# Side-chain recognition between a nanobody and a DUF5011 protein

The starting design was a nanobody (VHH) modelled against a DUF5011 domain-containing protein from Algibacter, possibly represented here by just one domain. Every structure and binding effect described below was predicted by computation, not measured.

Target: SDAAGNAATQVVRTVNVIPDTTAPVITLNGNATIDLNVGDTYTEQGATATDNIDGDLTASIVIGGVVDTNIGGTYLVTYDVSDAAGNAATQVVRTVNVIPDTTAPVIT

Starting nanobody: QVQLVESGGGLVQAGGSLRLSCTASGYDFDFTRMAWYRQAPGKERELVAAITKGGITGYADSVKGRFTISRDNTKNTVSLQMDSLKPEDTAVYYCNAWGYDPSTRKKYPFWGQGTQVTVSS

Residues are numbered sequentially along each chain, not by an antibody scheme. The nanobody lay across the target's strands and adjoining loops. In CDR1, T32 packed on target D80 and R33 on target G65 and T78. In CDR2, T52 and I56 covered target V93, I56 also reached target L76, and Y59 made a backbone hydrogen bond with target T74. Framework residues L47, D61 and K64 met the target between G72 and Y75, while CDR3 residues Y100, R105 and K107 engaged it around S60–G64 and V81–D83.

Each mutant carried nanobody substitutions and was compared with the working design, the best found up to then.

## 1. Y100L

With Y100L in CDR3, predicted binding was weaker. Tyrosine had packed on target V62 and V81 and hydrogen-bonded to target S82. Leucine kept no steady contact, and nanobody R105 stopped packing on target S60. The shorter, branched side chain probably could not span the same surface.

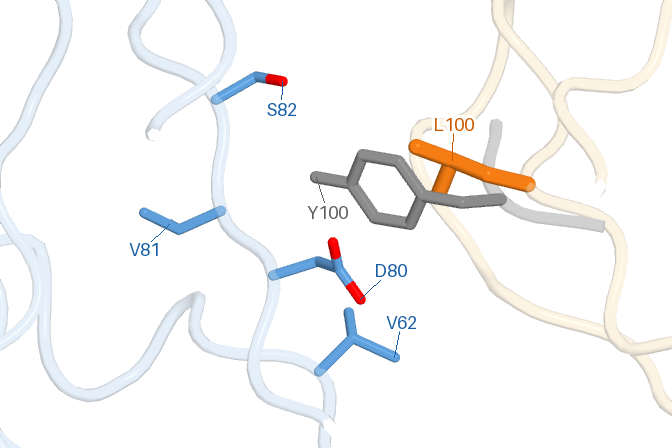
Y100L beside target V62, D80, V81 and S82, with the old side chain gray, the new one orange and target residues blue. Each close-up shows one of several predicted models, with close polar atoms joined by dashes; the text counts only contacts that most of the models share.

## 2. K53R/I56Y/Y100L

Adding the CDR2 substitutions K53R/I56Y to Y100L gave a mutant that ranked far lower, with no reliable placement on the target. K53 had only grazed target Q91, whereas I56 had packed on target L76 and V93. Tyrosine may have been too bulky there, but the effects could not be separated.

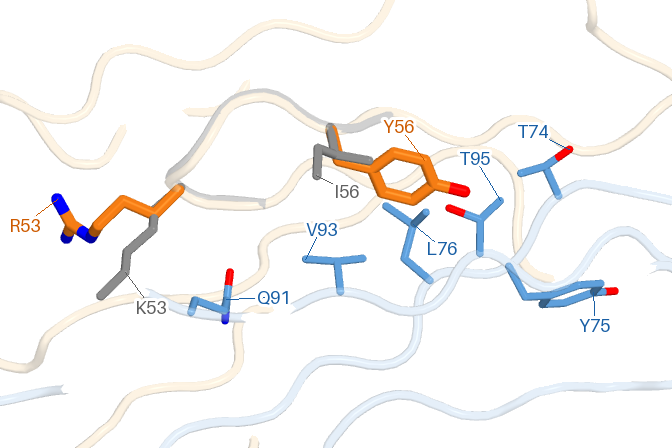
I56Y and K53R, overlaid on the earlier pose, near target L76, Q91 and V93.

## 3. T52I/I56A/Y100I

T52I/I56A/Y100I made the modelled interaction much weaker and left the binding geometry uncertain. Both CDR2 residues covering target V93 changed, one growing and one shrinking, while CDR3 lost the ring that had lain on target V62. Any of these could have contributed.

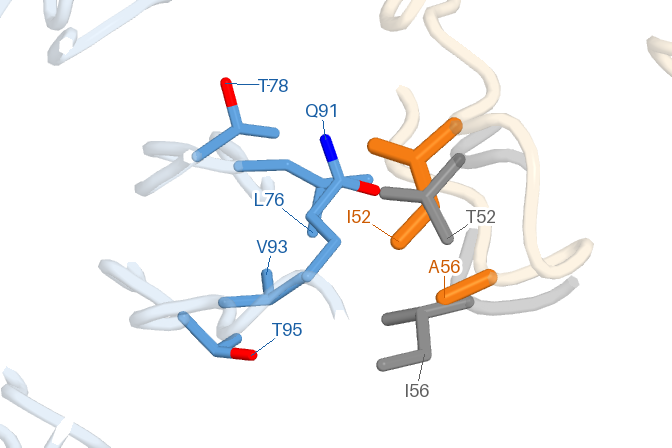
T52I and I56A near target L76, T78 and V93.

## 4. K53Q

K53Q alone ranked far lower, and no dependable pose emerged. The lysine's marginal contact with target Q91 did not explain so large an effect. Losing a positive charge against an acidic target was one possible cause.

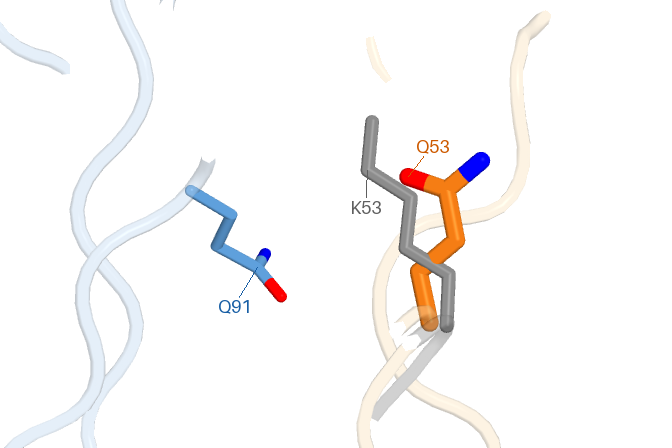
K53Q, overlaid on the earlier pose, beside target Q91.

## 5. T52Y

Predicted binding was much weaker for T52Y, which could not be placed with confidence. The small threonine had rested on target V93, and a large aromatic ring probably did not fit between CDR2 and the strand.

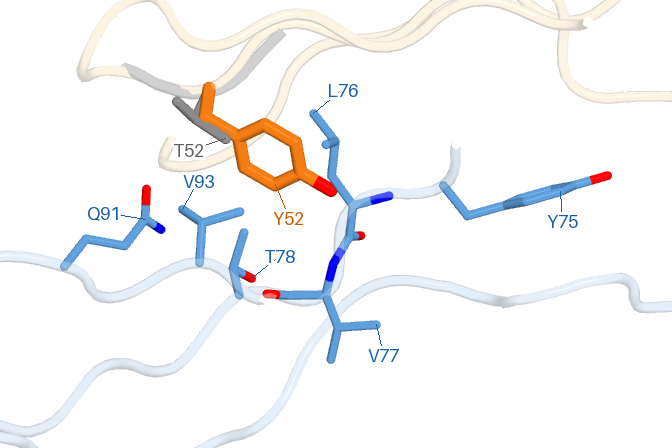
T52Y, overlaid on the earlier pose, near target L76, T78 and V93.

## 6. T52Y/Y59N/K107Y

T52Y/Y59N/K107Y ranked far lower, again without a trustworthy pose. Y59 had bonded to target T74 through its backbone, and K107 had packed on target V62 and G64. Since T52Y was damaging alone, the result said little about either companion.

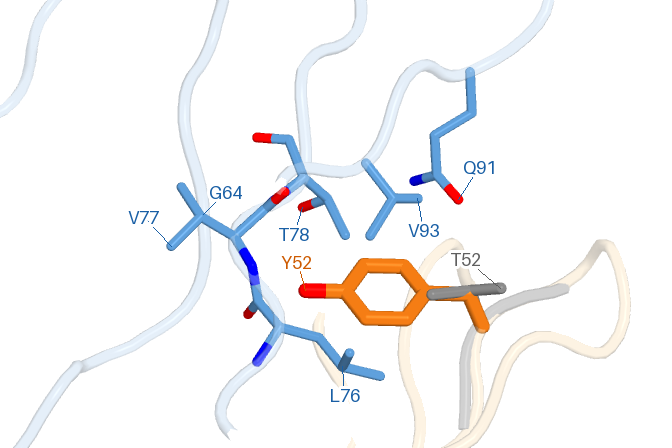
T52Y from the triple mutant, overlaid on the earlier pose, near target L76, T78 and V93.

## 7. T52I

With T52I, the modelled interaction got weaker. Isoleucine kept target V93 and reached target L76, and nanobody K107 gained a hydrogen bond to the target V62 backbone. However, nanobody I56 lost target V93, and T32 lost its backbone hydrogen bond to target Q91. As with tyrosine, extra bulk appeared to disturb a close fit.

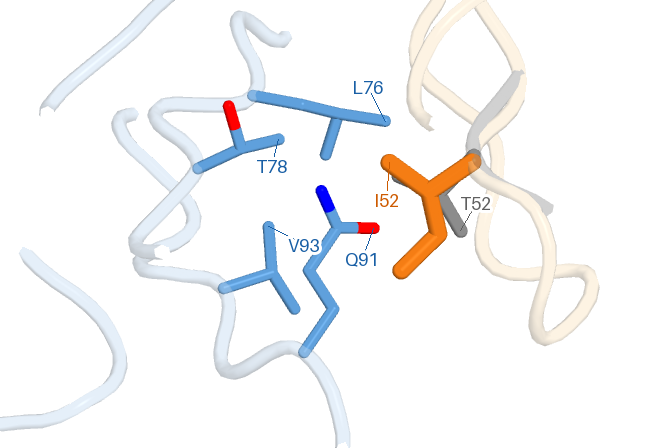
T52I among target L76, T78, Q91 and V93.

## 8. I56F/T57F/R105Y

I56F/T57F/R105Y ranked far lower and yielded no convincing complex. Rings replaced I56, over target L76 and V93, and T57, which had only brushed target T74 and L76. The third replaced an arginine that hydrogen-bonded to target S60 and the backbone of S82 and D83. Crowding and lost polar bonds were both plausible causes.

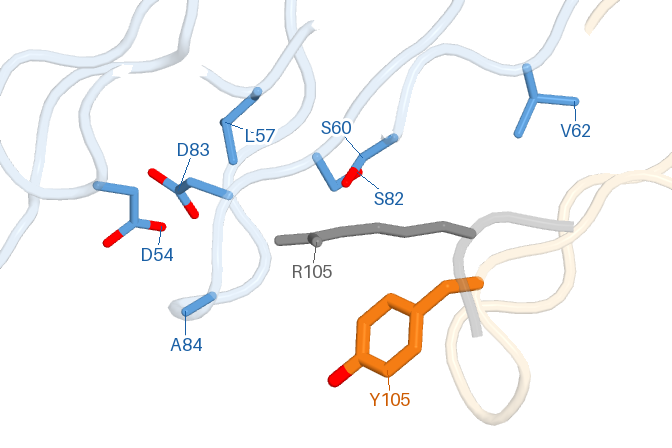
R105Y, overlaid on the earlier pose, near target S60, S82 and D83.

## 9. G58T/Y59N/Y100T

For G58T/Y59N/Y100T, predicted binding was much weaker and the pose unresolved. G58 had lain near target T74 and L76, next to the backbone bond made by Y59, so a side chain might have interfered. Threonine also offered far less surface than Y100 for target V62 and V81.

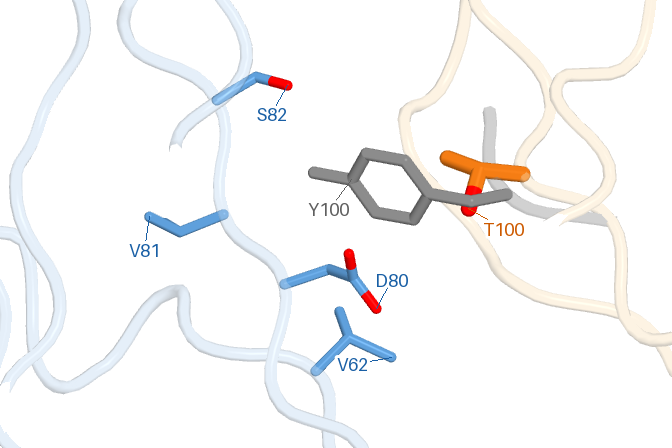
Y100T, overlaid on the earlier pose, beside target V62, D80, V81 and S82.

## 10. T32Q/I56V/G58D

The T32Q/I56V/G58D mutant ranked far lower, with no clear orientation. It lengthened the CDR1 residue packed on target D80, trimmed the side chain covering target L76 and V93, and put a negative charge near target T74. No single cause could be identified.

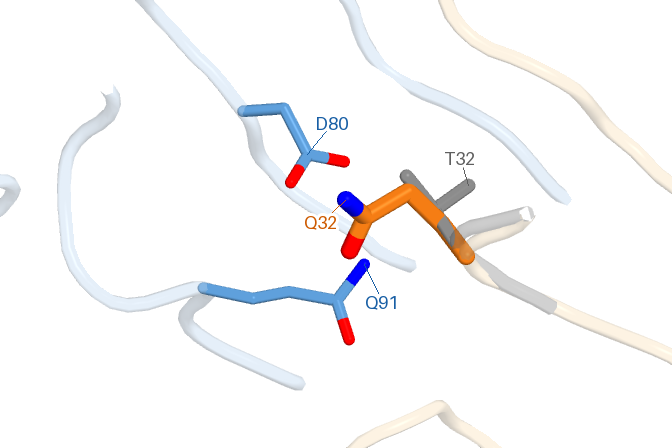
T32Q, overlaid on the earlier pose, beside target D80 and Q91.

## 11. P102N

P102N in CDR3 weakened the modelled interaction. Proline had lightly touched target S82, and asparagine only skimmed target S82 and G86. Nanobody Y100 gained packing on target S82, while R105 lost packing on target S60. These small shifts did not clearly explain the decline.

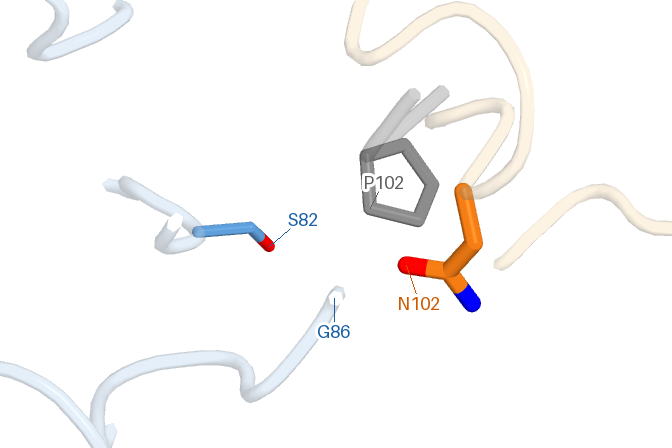
P102N near target S82 and G86.

## 12. Y100F/P102R/P109D

Y100F/P102R/P109D, all in CDR3, ranked far higher and became the working design. Phenylalanine gave up tyrosine's hydrogen bonds but packed across target V62, D80, V81 and S82, suggesting that the ring mattered more than the hydroxyl. R102 made a backbone hydrogen bond to target S82 and packed on target A88. Position 109 had no steady contact before or after.

Elsewhere, nanobody W98 gained packing on target G64, G65 and T78, while T32 lost its bond to target Q91. The gain could not be assigned to any one substitution.

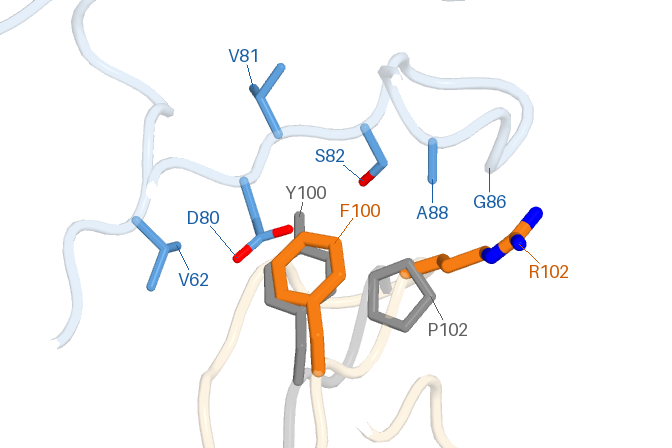
Y100F and P102R near target V62, D80, V81, S82 and A88.

## 13. R33L

R33L in CDR1 made predicted binding stronger and was carried forward. In the working design, R33 no longer held any steady contact. Leucine packed on target L76 and T78, whose nonpolar surfaces probably suited it better than a long, charged side chain.

Nanobody T32 regained its bond to target Q91, and K53 packed on that glutamine and formed a salt bridge with target D80. The losses were nanobody D61's hydrogen bond to target G73, W98's packing on target T78 and K107's on target G64.

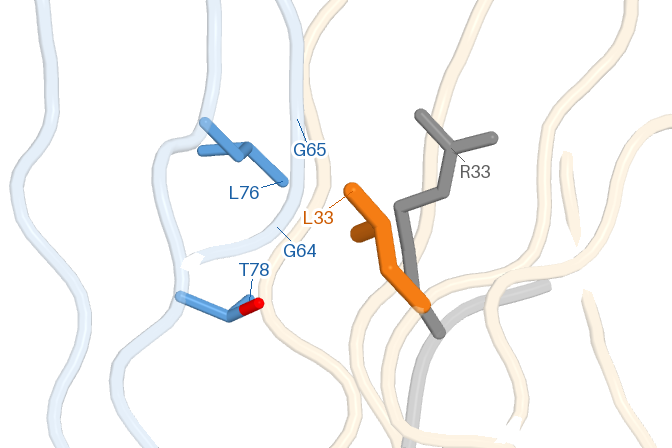
R33L near target G64, G65, L76 and T78.

## 14. K53E/F100L/K107R

Under K53E/F100L/K107R, the modelled interaction got much weaker and the nanobody shifted. E53 lost the salt bridge to target D80, which a like charge would be expected to repel. L100 left the patch around target V62 for target L76, and R107 moved from target V62 and I63 to T74 and Y75. Removing K53's charge or the ring at 100 had each been unfavorable before.

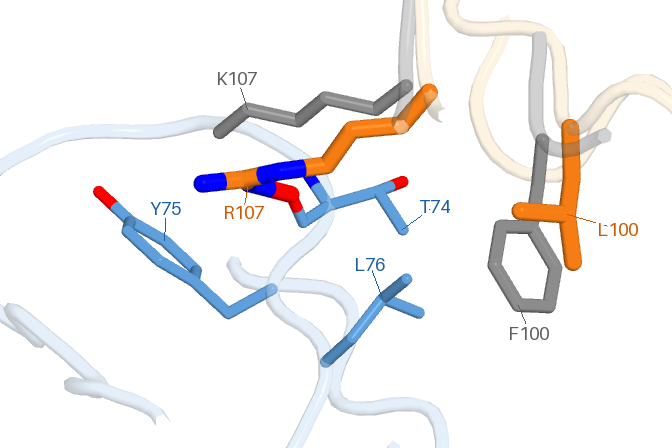
K107R and F100L near target T74, Y75 and L76, with the old nanobody overlaid on the new pose.

## 15. L33H/G58D/R105K

L33H/G58D/R105K ranked far lower and had no well-defined pose. A polar ring replaced the leucine on target L76 and T78, aspartate replaced the glycine near target T74, and lysine replaced the arginine bonded to target S60, S82 and D83. Their separate effects remained unknown.

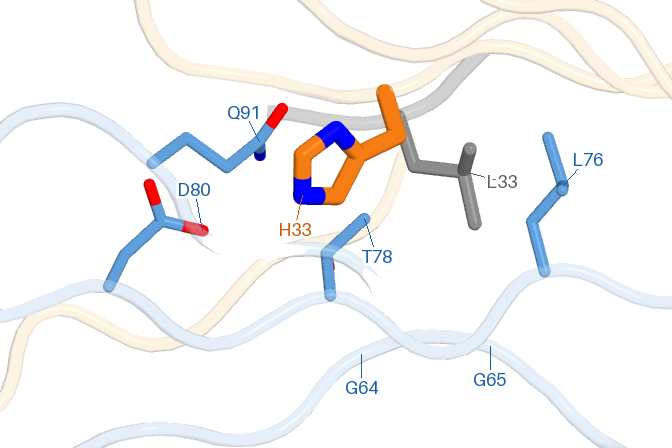
L33H, overlaid on the earlier pose, near target L76, T78 and D80.

## 16. A50I/G58R/K107G

Predicted binding fell sharply with A50I/G58R/K107G, and the placement was unreliable. The small CDR2 residues A50 and G58 had both just touched target L76, so larger ones may have held the surfaces apart. Glycine also removed the side chain that had packed on target V62 and I63.

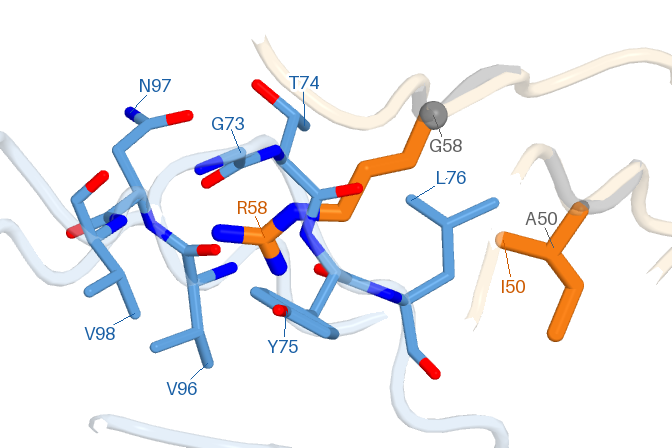
G58R and A50I, overlaid on the earlier pose, near target T74, Y75 and L76.

## 17. W98E/R102P/S103R

The CDR3 mutant W98E/R102P/S103R ranked higher and became the working design. Tryptophan had packed on target G64 and G65. Glutamate kept G64 and hydrogen-bonded to the backbone of G65, which a glycine leaves accessible. The restored P102 retained the backbone bond to target S82, so that bond did not require arginine. Position 103 had no steady contact in either form.

Nanobody D61 gained packing on target P100, while L33 lost target L76. The new bond at 98 may have helped, but it was not tested alone.

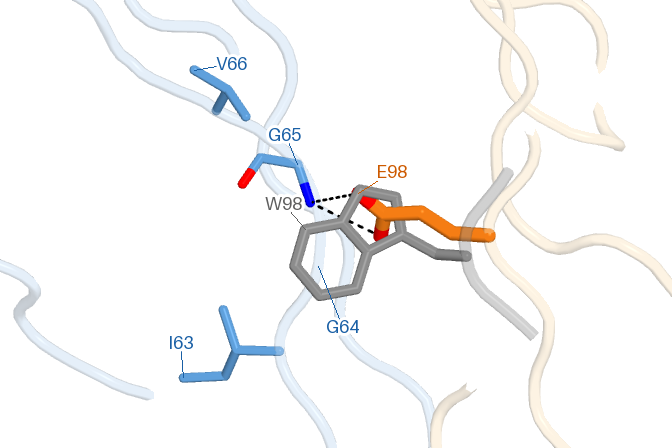
W98E beside target I63, G64, G65 and V66.

## 18. R105K

R105K left predicted binding about the same and was not adopted. Arginine had hydrogen-bonded to target S60 and the S82 backbone, whereas lysine bonded to the target D83 backbone. Either long, positive side chain appeared able to find a partner here.

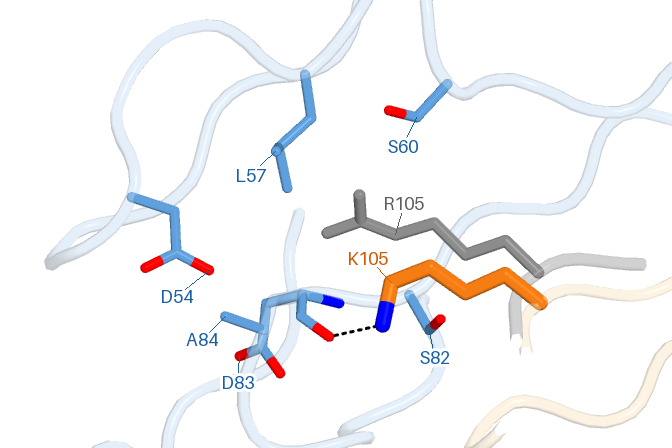
R105K near target S60, S82 and D83.

## 19. A50F/T52L/G58T

A50F/T52L/G58T ranked far lower and adopted a different pose. F50 left the vicinity of target L76 for target P100, L52 exchanged target V93 for N97, and T58 made no steady contact. Enlarging these small CDR2 residues together probably prevented the original close approach.

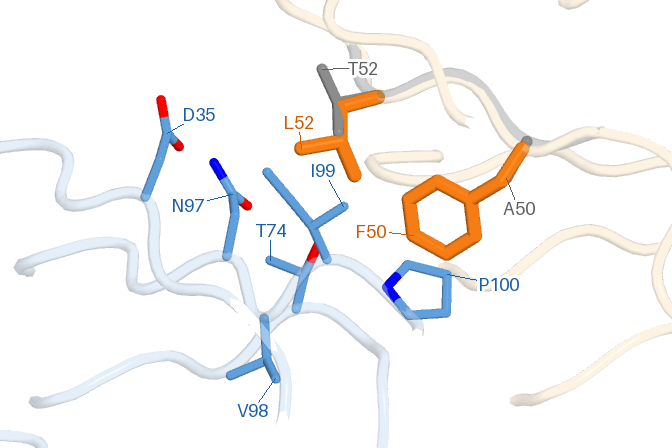
T52L and A50F near target N97, V98 and P100, with the old nanobody overlaid on the new pose.

## The resulting design

The best design was mutant 17, which differed from the start by R33L/W98E/Y100F/S103R/P109D. It ranked far higher than the starting nanobody, and its interface was predicted with confidence.

Final nanobody: QVQLVESGGGLVQAGGSLRLSCTASGYDFDFTLMAWYRQAPGKERELVAAITKGGITGYADSVKGRFTISRDNTKNTVSLQMDSLKPEDTAVYYCNAEGFDPRTRKKYDFWGQGTQVTVSS

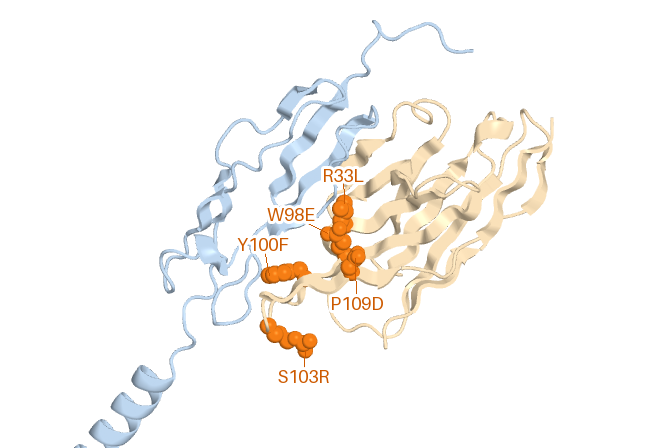
The final complex, with the target pale blue, the nanobody pale orange and side chains that differ from the start as orange spheres.

## What the target wanted from a binder

The predictions favored an aromatic ring at nanobody position 100, over target V62 and V81, with phenylalanine in the best design. They favored leucine at 33 against target T78, lysine at 53 near target D80, and either arginine or lysine at 105 near target S82 and D83. Proline ranked above asparagine at 102, and glutamate at 98 offered a bond to the target G65 backbone, though its benefit was not isolated.

Nanobody T52 and I56 covered target V93, while T32, L47, Y59, D61, K64 and K107 completed the interface. Of these, only T52 was varied alone, and the small threonine outranked both larger replacements.

The predictions argued against bulk at 52, loss of the positive charge at 53 and aliphatic side chains at 100. Enlarging A50 or G58 also looked unfavorable, although that evidence came only from combined substitutions.